The target was a bacterial phosphotyrosine protein phosphatase I domain-containing protein.

Target sequence: MNLLFICSQNKRRSLTAEKIFNGYNGHRAYSAGTESNSRIKVTPGLLKQADIIFCMEKKHVRRIREKYPDIVDGKKLICLNIHDDYEFMDRELQELLESYVYEYIS

Starting nanobody, numbered sequentially along the chain: QWQLVESGGGLVQAGGSLRLSCTASGFTYPISVEAWYRQTAGNEREWVAFISSKGYTDYAKSVKGRFTISRDNAKNTVYLQMNSLKPEDTAVYYCATFTKDEDGNIYEHWGQGTPVTVSS

Co-folded model of the target and the binder:
Amino acid sequence: MNLLFICSQNKRRSLTAEKIFNGYNGHRAYSAGTESNSRIKVTPGLLKQADIIFCMEKKHVRRIREKYPDIVDGKKLICLNIHDDYEFMDRELQELLESYVYEYIS
Amino acid sequence: QWQLVESGGGLVQAGGSLRLSCTASGFTYPISVEAWYRQTAGNEREWVAFISSKGYTDYAKSVKGRFTISRDNAKNTVYLQMNSLKPEDTAVYYCATFTKDEDGNIYEHWGQGTPVTVSS
């Protein structure tokens, strides 16, 4: 499956998710941010190719639904409720991501 | 100009051990995380282990308890000690270095890869 992880700036939470889940069980992981200064910004192309979209917070869910309703409608979209409290590859962040995401990608 | 030089790969029988090394130099921004990834033909590069600049470590589920990542600051080298190797550990192993600038931007740097083959 193609897994898309979304946070605000794609520097910490969503980038960590991409880096730990890409290749797991044959899946492909991508990440992007909702904000203009993101490392990689969300695009229609990234959303279209995703089989599952994981958003870190509800504000990210709302942002992509408002901006790309025709693409996001009917997509499997999961909100992880992981707040912006972690550095890139933080051990606790990895544990949270694994505990929440594995049930969808096993 | 930055460099990542990997070594230590090879052929080993199941149950055996190998130690991979990755020597880093010449980065513009401070190192935030160093990691090992592995890749089999036709598949994506898969995370194996990381070590932070503060020495925190973590491991992919498939290698926990068998692999150990460590750093020798005097040699500017990161190691992956691989014990109890299984045929499914057969892959090309890449070291990766992630640097962070003052604005929090992450930059990826990848080694050339070192092949590891674990035979039955």
């Amino acid at each position: 499956m193609n897994l898309l992880f979304i946070c605000s700036q794609n520097k910490r939470r969503s980038l960590t998710a991409e880096k730990i889940f890409n290749g797991y069980n044959g899946h492909r992981a991508y990440s992007a941010g909702t904000e203009s200064n993101s490392r990689i910004k969300v695009t229609p192309g990234l959303l279209k190719q995703a089989d599952i979209i994981f958003c870190m917070e509800k504000k990210h869910v709302r942002r992509i639904r408002e901006k790309y309703p025709d693409i996001v409608d009917g997509k499997k979209l999961i909100c992880l409720n992981i707040h912006d409290d972690y550095e890139f590859m933080d051990r606790e962040l990895q544990e949270l991501l694994e505990s929440y995401v594995y049930e969808y990608i096993s | 100009q930055w460099q990542l030089v990997e070594s230590g790969g090879g052929l080993v029988q199941a149950g055996g051990s190998l130690r991979l090394s990755c020597t880093a130099s010449g980065f513009t921004y401070p190192i935030s995380v160093e990691a090992w990834y592995r890749q089999t033909a036709g598949n994506e590069r898969e995370w194996v282990a990381f070590i932070s600049s503060k020495g925190y470590t973590d491991y992919a589920k498939s290698v926990k308890g068998r692999f150990t990542i460590s750093r020798d600051n005097a040699k500017n080298t990161v190691y992956l000690q691989m014990n109890s190797l299984k045929p499914e550990d057969t892959a090309v192993y890449y070291c990766a270095t992630f640097t962070k600038d003052e604005d929090g931007n992450i930059y990826e740097h990848w080694g050339q890869g070192t092949p590891v083959t674990v035979s039955s």

None of these binders was made or assayed; all structures and effects on binding are predictions.

## Step 1: N105→Q and E108→Q

Both mutations lay in the binder's CDR3, where N105 hydrogen-bonded to target K11 and E108 formed salt bridges with target K19 and R39. Predicted affinity fell sharply from the starting design, which remained the baseline. No reliable binding geometry emerged. Neutralizing E108 was a plausible cause, although the two effects could not be separated.

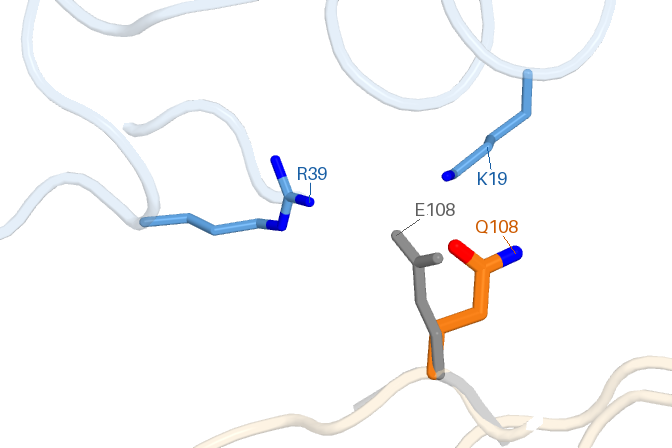
E108→Q overlaid on the baseline pose, with the old side chain in gray, the new one in orange, and target K19 and R39 in blue. Here and below, any dashes link polar atoms that lie close in one sampled model; a bond that most other predictions lack is treated as absent in the text.

## Step 2: V33→T and N105→Q

Binder V33, in CDR1, rested against target F88 and M89; its mutation was paired with N105→Q beside target K11. The variant was a far poorer predicted binder and was discarded. It could not be placed on the target with confidence. A hydroxyl may have suited the hydrophobic patch badly, but N105→Q, shared with step 1, could equally have been responsible.

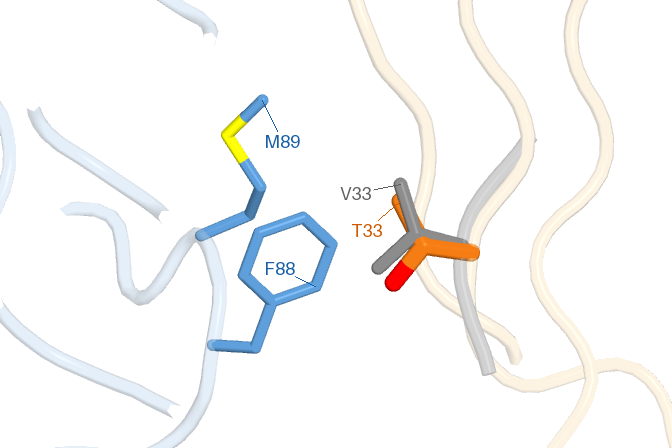
V33→T overlaid on the baseline pose, with target F88 and M89.

## Step 3: E108→D

This mutation shortened the binder side chain that paired with target K19 and R39, while preserving its charge. It came out far behind the baseline in the prediction. The bound arrangement became uncertain, suggesting that the salt bridges needed glutamate's reach as well as its charge.

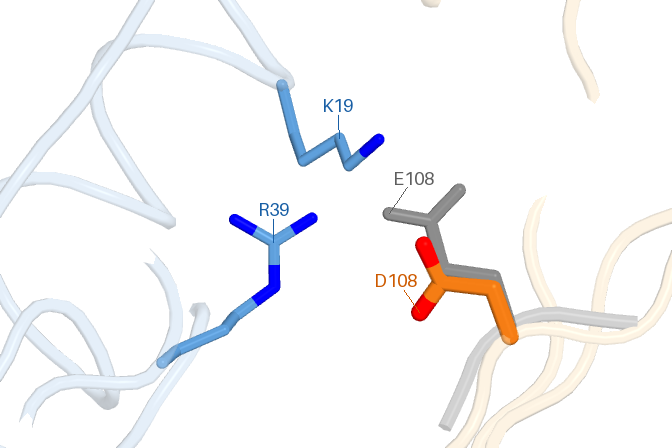
E108→D overlaid on the baseline pose, with target K19 and R39.

## Step 4: D103→S

Binder D103, in CDR3, only grazed target K11. With serine there, predicted affinity was essentially unchanged, and the baseline stood. Serine made similarly marginal contact, so the carboxylate probably contributed little.

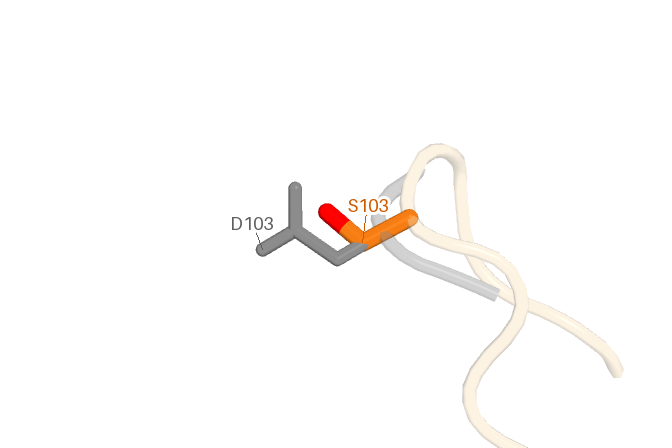
D103→S, with no target residue near enough to show.

## Step 5: E108→R

Arginine reversed the charge of the binder glutamate facing target K19 and R39. The mutation was predicted to destabilize the complex severely and was dropped. No dependable pose was found. Repulsion from the basic target residues was a likely cause, consistent with a preference for a long, acidic side chain.

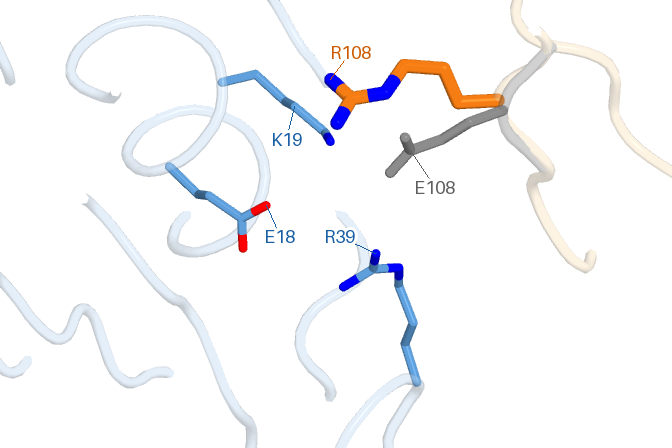
E108→R overlaid on the baseline pose, with target E18, K19 and R39.

## Step 6: D58→N

In the binder's CDR2, D58 made only glancing contact with target Q94. Predicted affinity rose with asparagine, and this variant became the baseline. N58 hydrogen-bonded to target Q94 and E98. Elsewhere, binder K61 settled against target Y102, while binder E108 lost its packing against target K19 but kept that salt bridge. Removing a negative charge near E98 may have mattered more than the added hydrogen bonds.

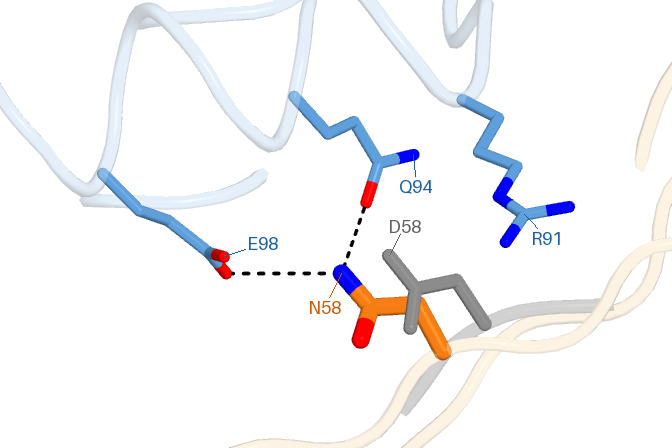
D58→N with target R91, Q94 and E98.

## Step 7: I106→F

An aromatic ring replaced binder I106, a CDR3 residue lying against target L15 and F88. The result was expected to be a weaker binder than the baseline and was not kept. F106 retained F88 but lost L15. Packing of binder V33 with target F88 and binder K61 with target Y102 also disappeared, although binder E44 gained a hydrogen bond to target N22. The ring probably fitted poorly and shifted the binder.

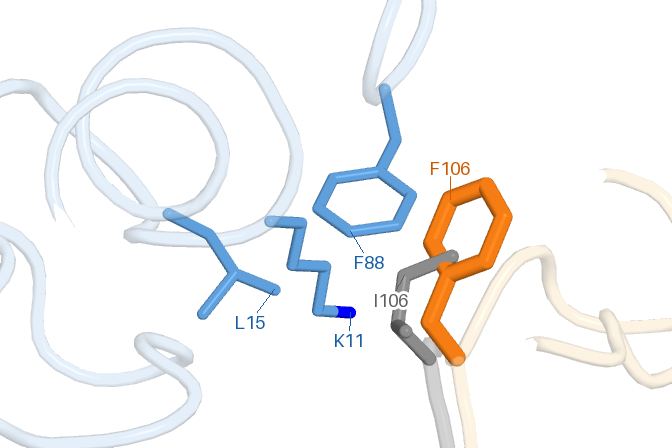
I106→F with target K11, L15 and F88.

## Step 8: V33→L and N105→F

Larger hydrophobic residues replaced binder V33, which contacted target F88 and M89, and binder N105, the hydrogen-bond partner of target K11. Predicted affinity fell far below the baseline. L33 preserved valine's contacts, whereas F105 found no lasting partner. This pointed toward the lost K11 bond as the cause, though crowding by leucine could not be excluded.

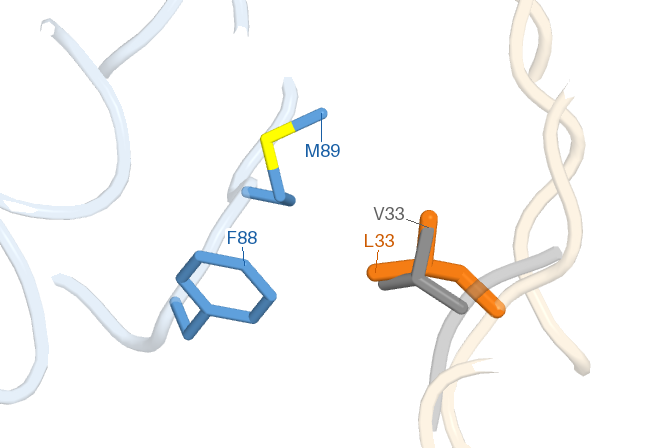
V33→L with target F88 and M89.

## Step 9: S32→Y and Y56→S

Binder S32, in CDR1, had no persistent target contact, while Y56, in CDR2, leaned on target R91. The double mutant came out ahead in the prediction and became the baseline. Y32 packed against target F88 and hydrogen-bonded to its backbone; S56 only brushed R91, and binder V33 lost its packing with F88. Tyrosine's new contacts plausibly outweighed those losses, but neither mutation was tried alone.

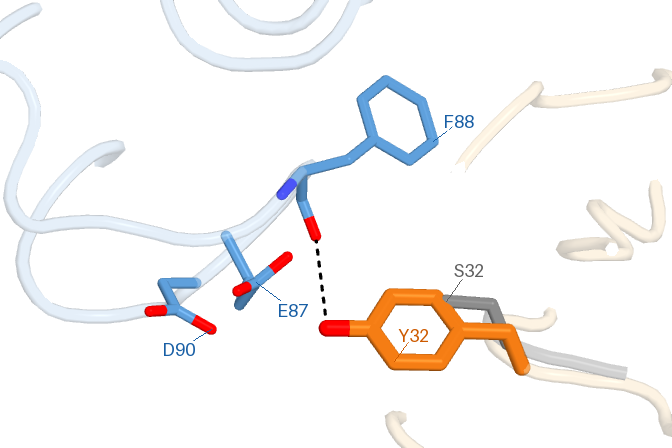
S32→Y with target E87, F88 and D90.

## Step 10: N58→R

Binder N58, hydrogen-bonded to target Q94 and E98, was changed to arginine. This gave a poorer predicted binder, so asparagine stayed. R58 nevertheless lay against target R91 and Q94, hydrogen-bonded to Q94 and formed a salt bridge with E98. These contacts did not explain the decline; confining a long, charged side chain near R91 may have been costly.

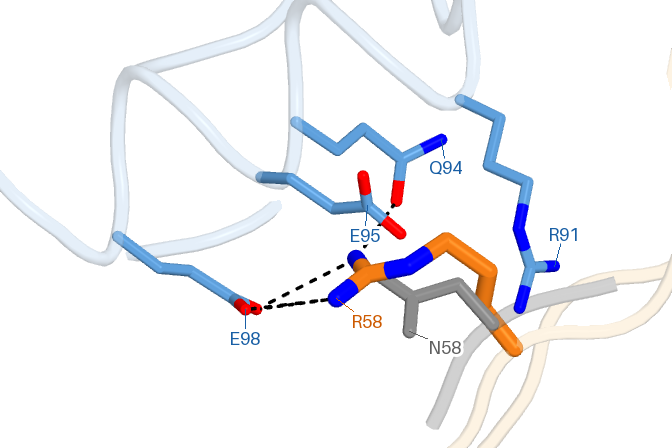
N58→R with target R91, Q94, E95 and E98.

## Step 11: I106→P

Proline replaced the binder isoleucine that spanned target L15 and F88. A large fall in predicted affinity followed, leaving the baseline in place. P106 touched target K11 and L15 but no longer F88, and binder N58 lost its hydrogen bond to target E98. Proline probably covered the hydrophobic patch less well and may have distorted CDR3.

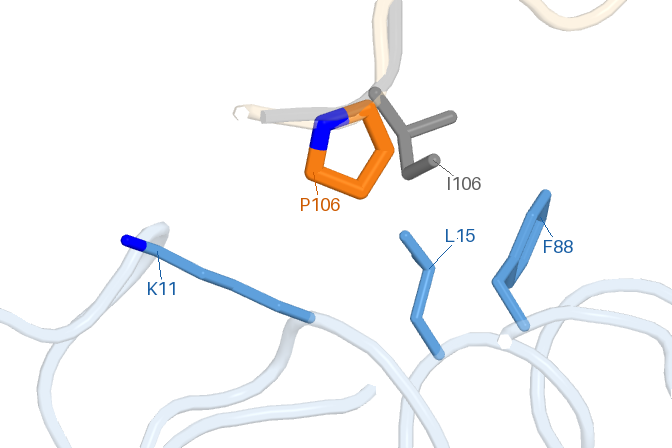
I106→P with target K11, L15 and F88.

## Step 12: N58→G

This mutation removed the binder side chain that hydrogen-bonded to target Q94 and E98. It was predicted to stabilize the complex and was carried into the baseline. G58 scarcely reached Q94, but binder framework residue W47 now packed against it. Glycine may have let the surfaces settle closer without the cost of stripping water from a polar group, which would also fit the poorer showing of aspartate and arginine.

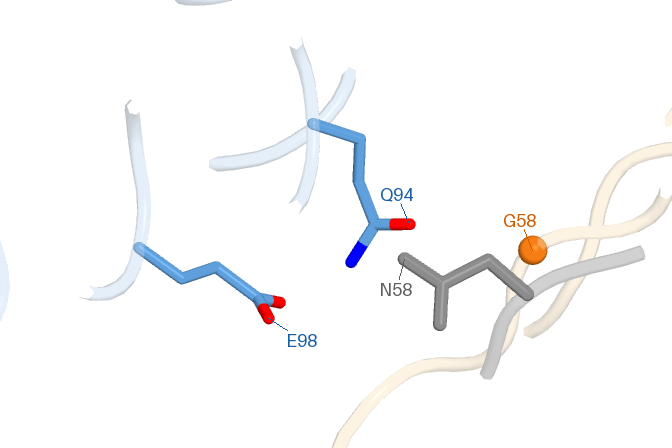
N58→G with target Q94 and E98.

## Step 13: T57→Q

Binder T57, in CDR2, hydrogen-bonded through its backbone to target R91. The glutamine variant finished level with the baseline in the prediction and was not adopted. Q57 kept only slight contact with R91, while binder S56 packed against that arginine, perhaps compensating.

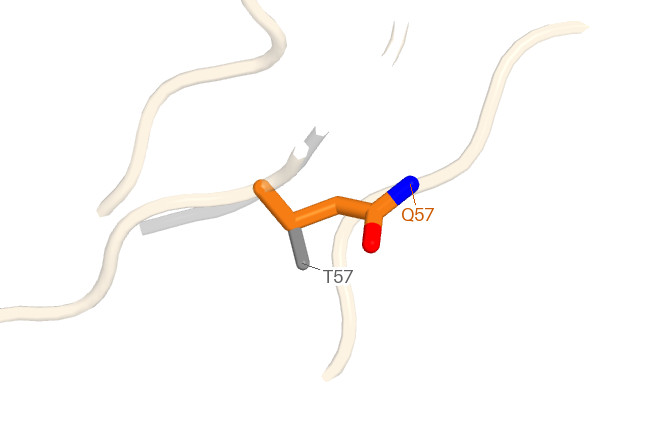
T57→Q, with no target residue close enough to draw.

## Step 14: D103→Y

Tyrosine replaced binder D103, whose backbone by now hydrogen-bonded to target K11. Predicted affinity held about steady, and aspartate was retained. Y103 merely skimmed K11, suggesting that the bond was dispensable and that the ring found no useful surface.

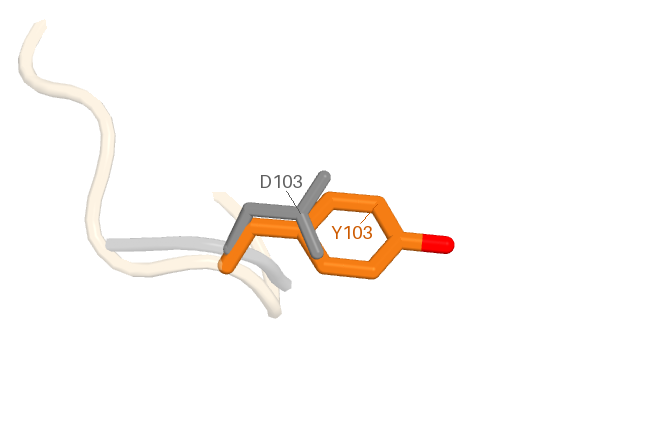
D103→Y, with no target residue within drawing range.

## Step 15: S56→T

Threonine added a methyl group to binder S56, which lightly touched target R91. The variant was expected to bind about as well as the baseline, which was kept. T56 remained at the fringe of R91, so the methyl apparently added no useful packing.

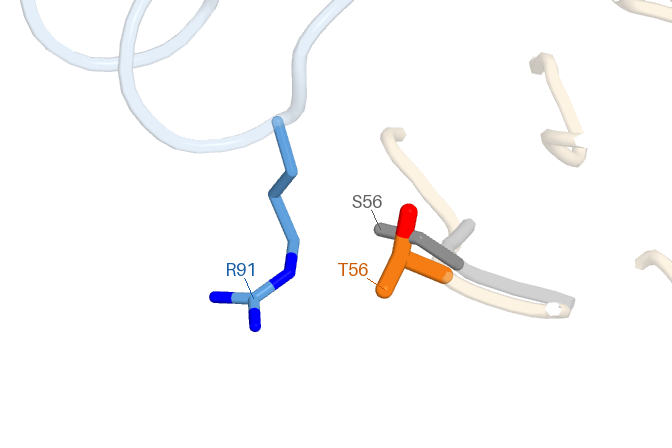
S56→T with target R91.

## Step 16: Y32→S and G58→N

Two binder positions returned to earlier residues: Y32, which rested on target F88, and G58, which grazed target Q94. The pair came out behind in the prediction and was rejected. S32 made no sustained contact, while N58 regained a hydrogen bond to Q94. Lost aromatic packing and renewed bulk at position 58 could each have contributed.

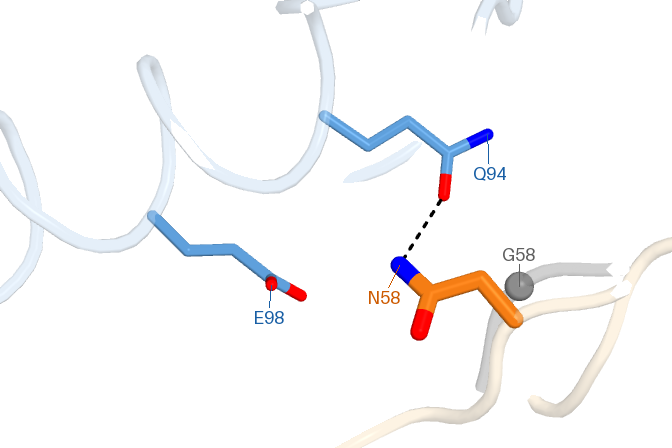
G58→N with target Q94 and E98.

## Step 17: D103→E

This mutation lengthened binder D103, whose backbone bonded to target K11. No appreciable change in complex stability was predicted, and the baseline remained. E103 made only faint contact with K11. As with serine and tyrosine, side-chain identity seemed unimportant here.

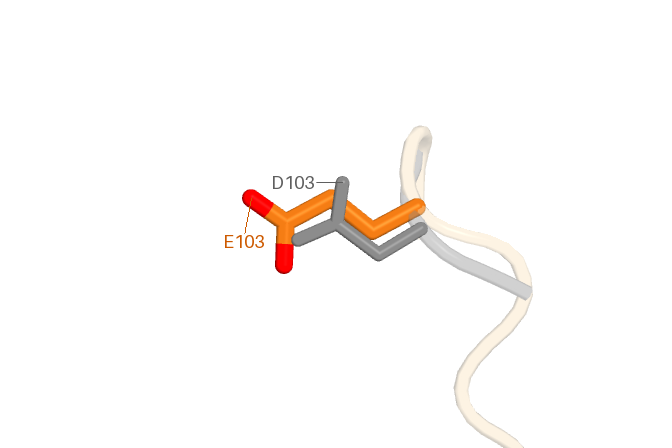
D103→E, with no target residue near enough to appear.

## Final design and target preferences

The best design came from step 12 and carried S32→Y, Y56→S and D58→G. It was expected to be a much stronger binder than the starting nanobody, and its interface was modelled with confidence.

Final sequence: QWQLVESGGGLVQAGGSLRLSCTASGFTYPIYVEAWYRQTAGNEREWVAFISSKGSTGYAKSVKGRFTISRDNAKNTVYLQMNSLKPEDTAVYYCATFTKDEDGNIYEHWGQGTPVTVSS

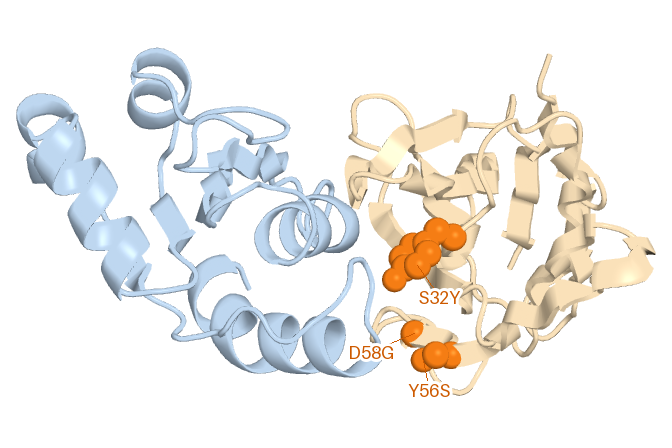
The final complex, with the target in pale blue, the binder in pale orange and side chains differing from the start as orange spheres.

The predictions favored hydrophobic coverage of target L15, F88 and M89, supplied by binder Y32, V33, F50, F98 and I106, with isoleucine preferred at 106. They also favored glutamate at binder position 108, reaching target K19, and glycine at 58, beside target Q94. Binder V33 and N105, the partner of target K11, appeared worth preserving, although evidence for them, as for Y32, came only from paired mutations.

Further contacts were never varied: binder Y37 and W47 met target K19, I20 and Q94, while binder E44 and K100 formed salt bridges with target R28 and E87, respectively. Binder positions 56, 57 and 103 tolerated the single mutations tried, without predicted gain. The predictions argued against shortening E108 or reversing its charge, placing phenylalanine or proline at 106, and putting a charged or polar side chain at 58, even one that added contacts.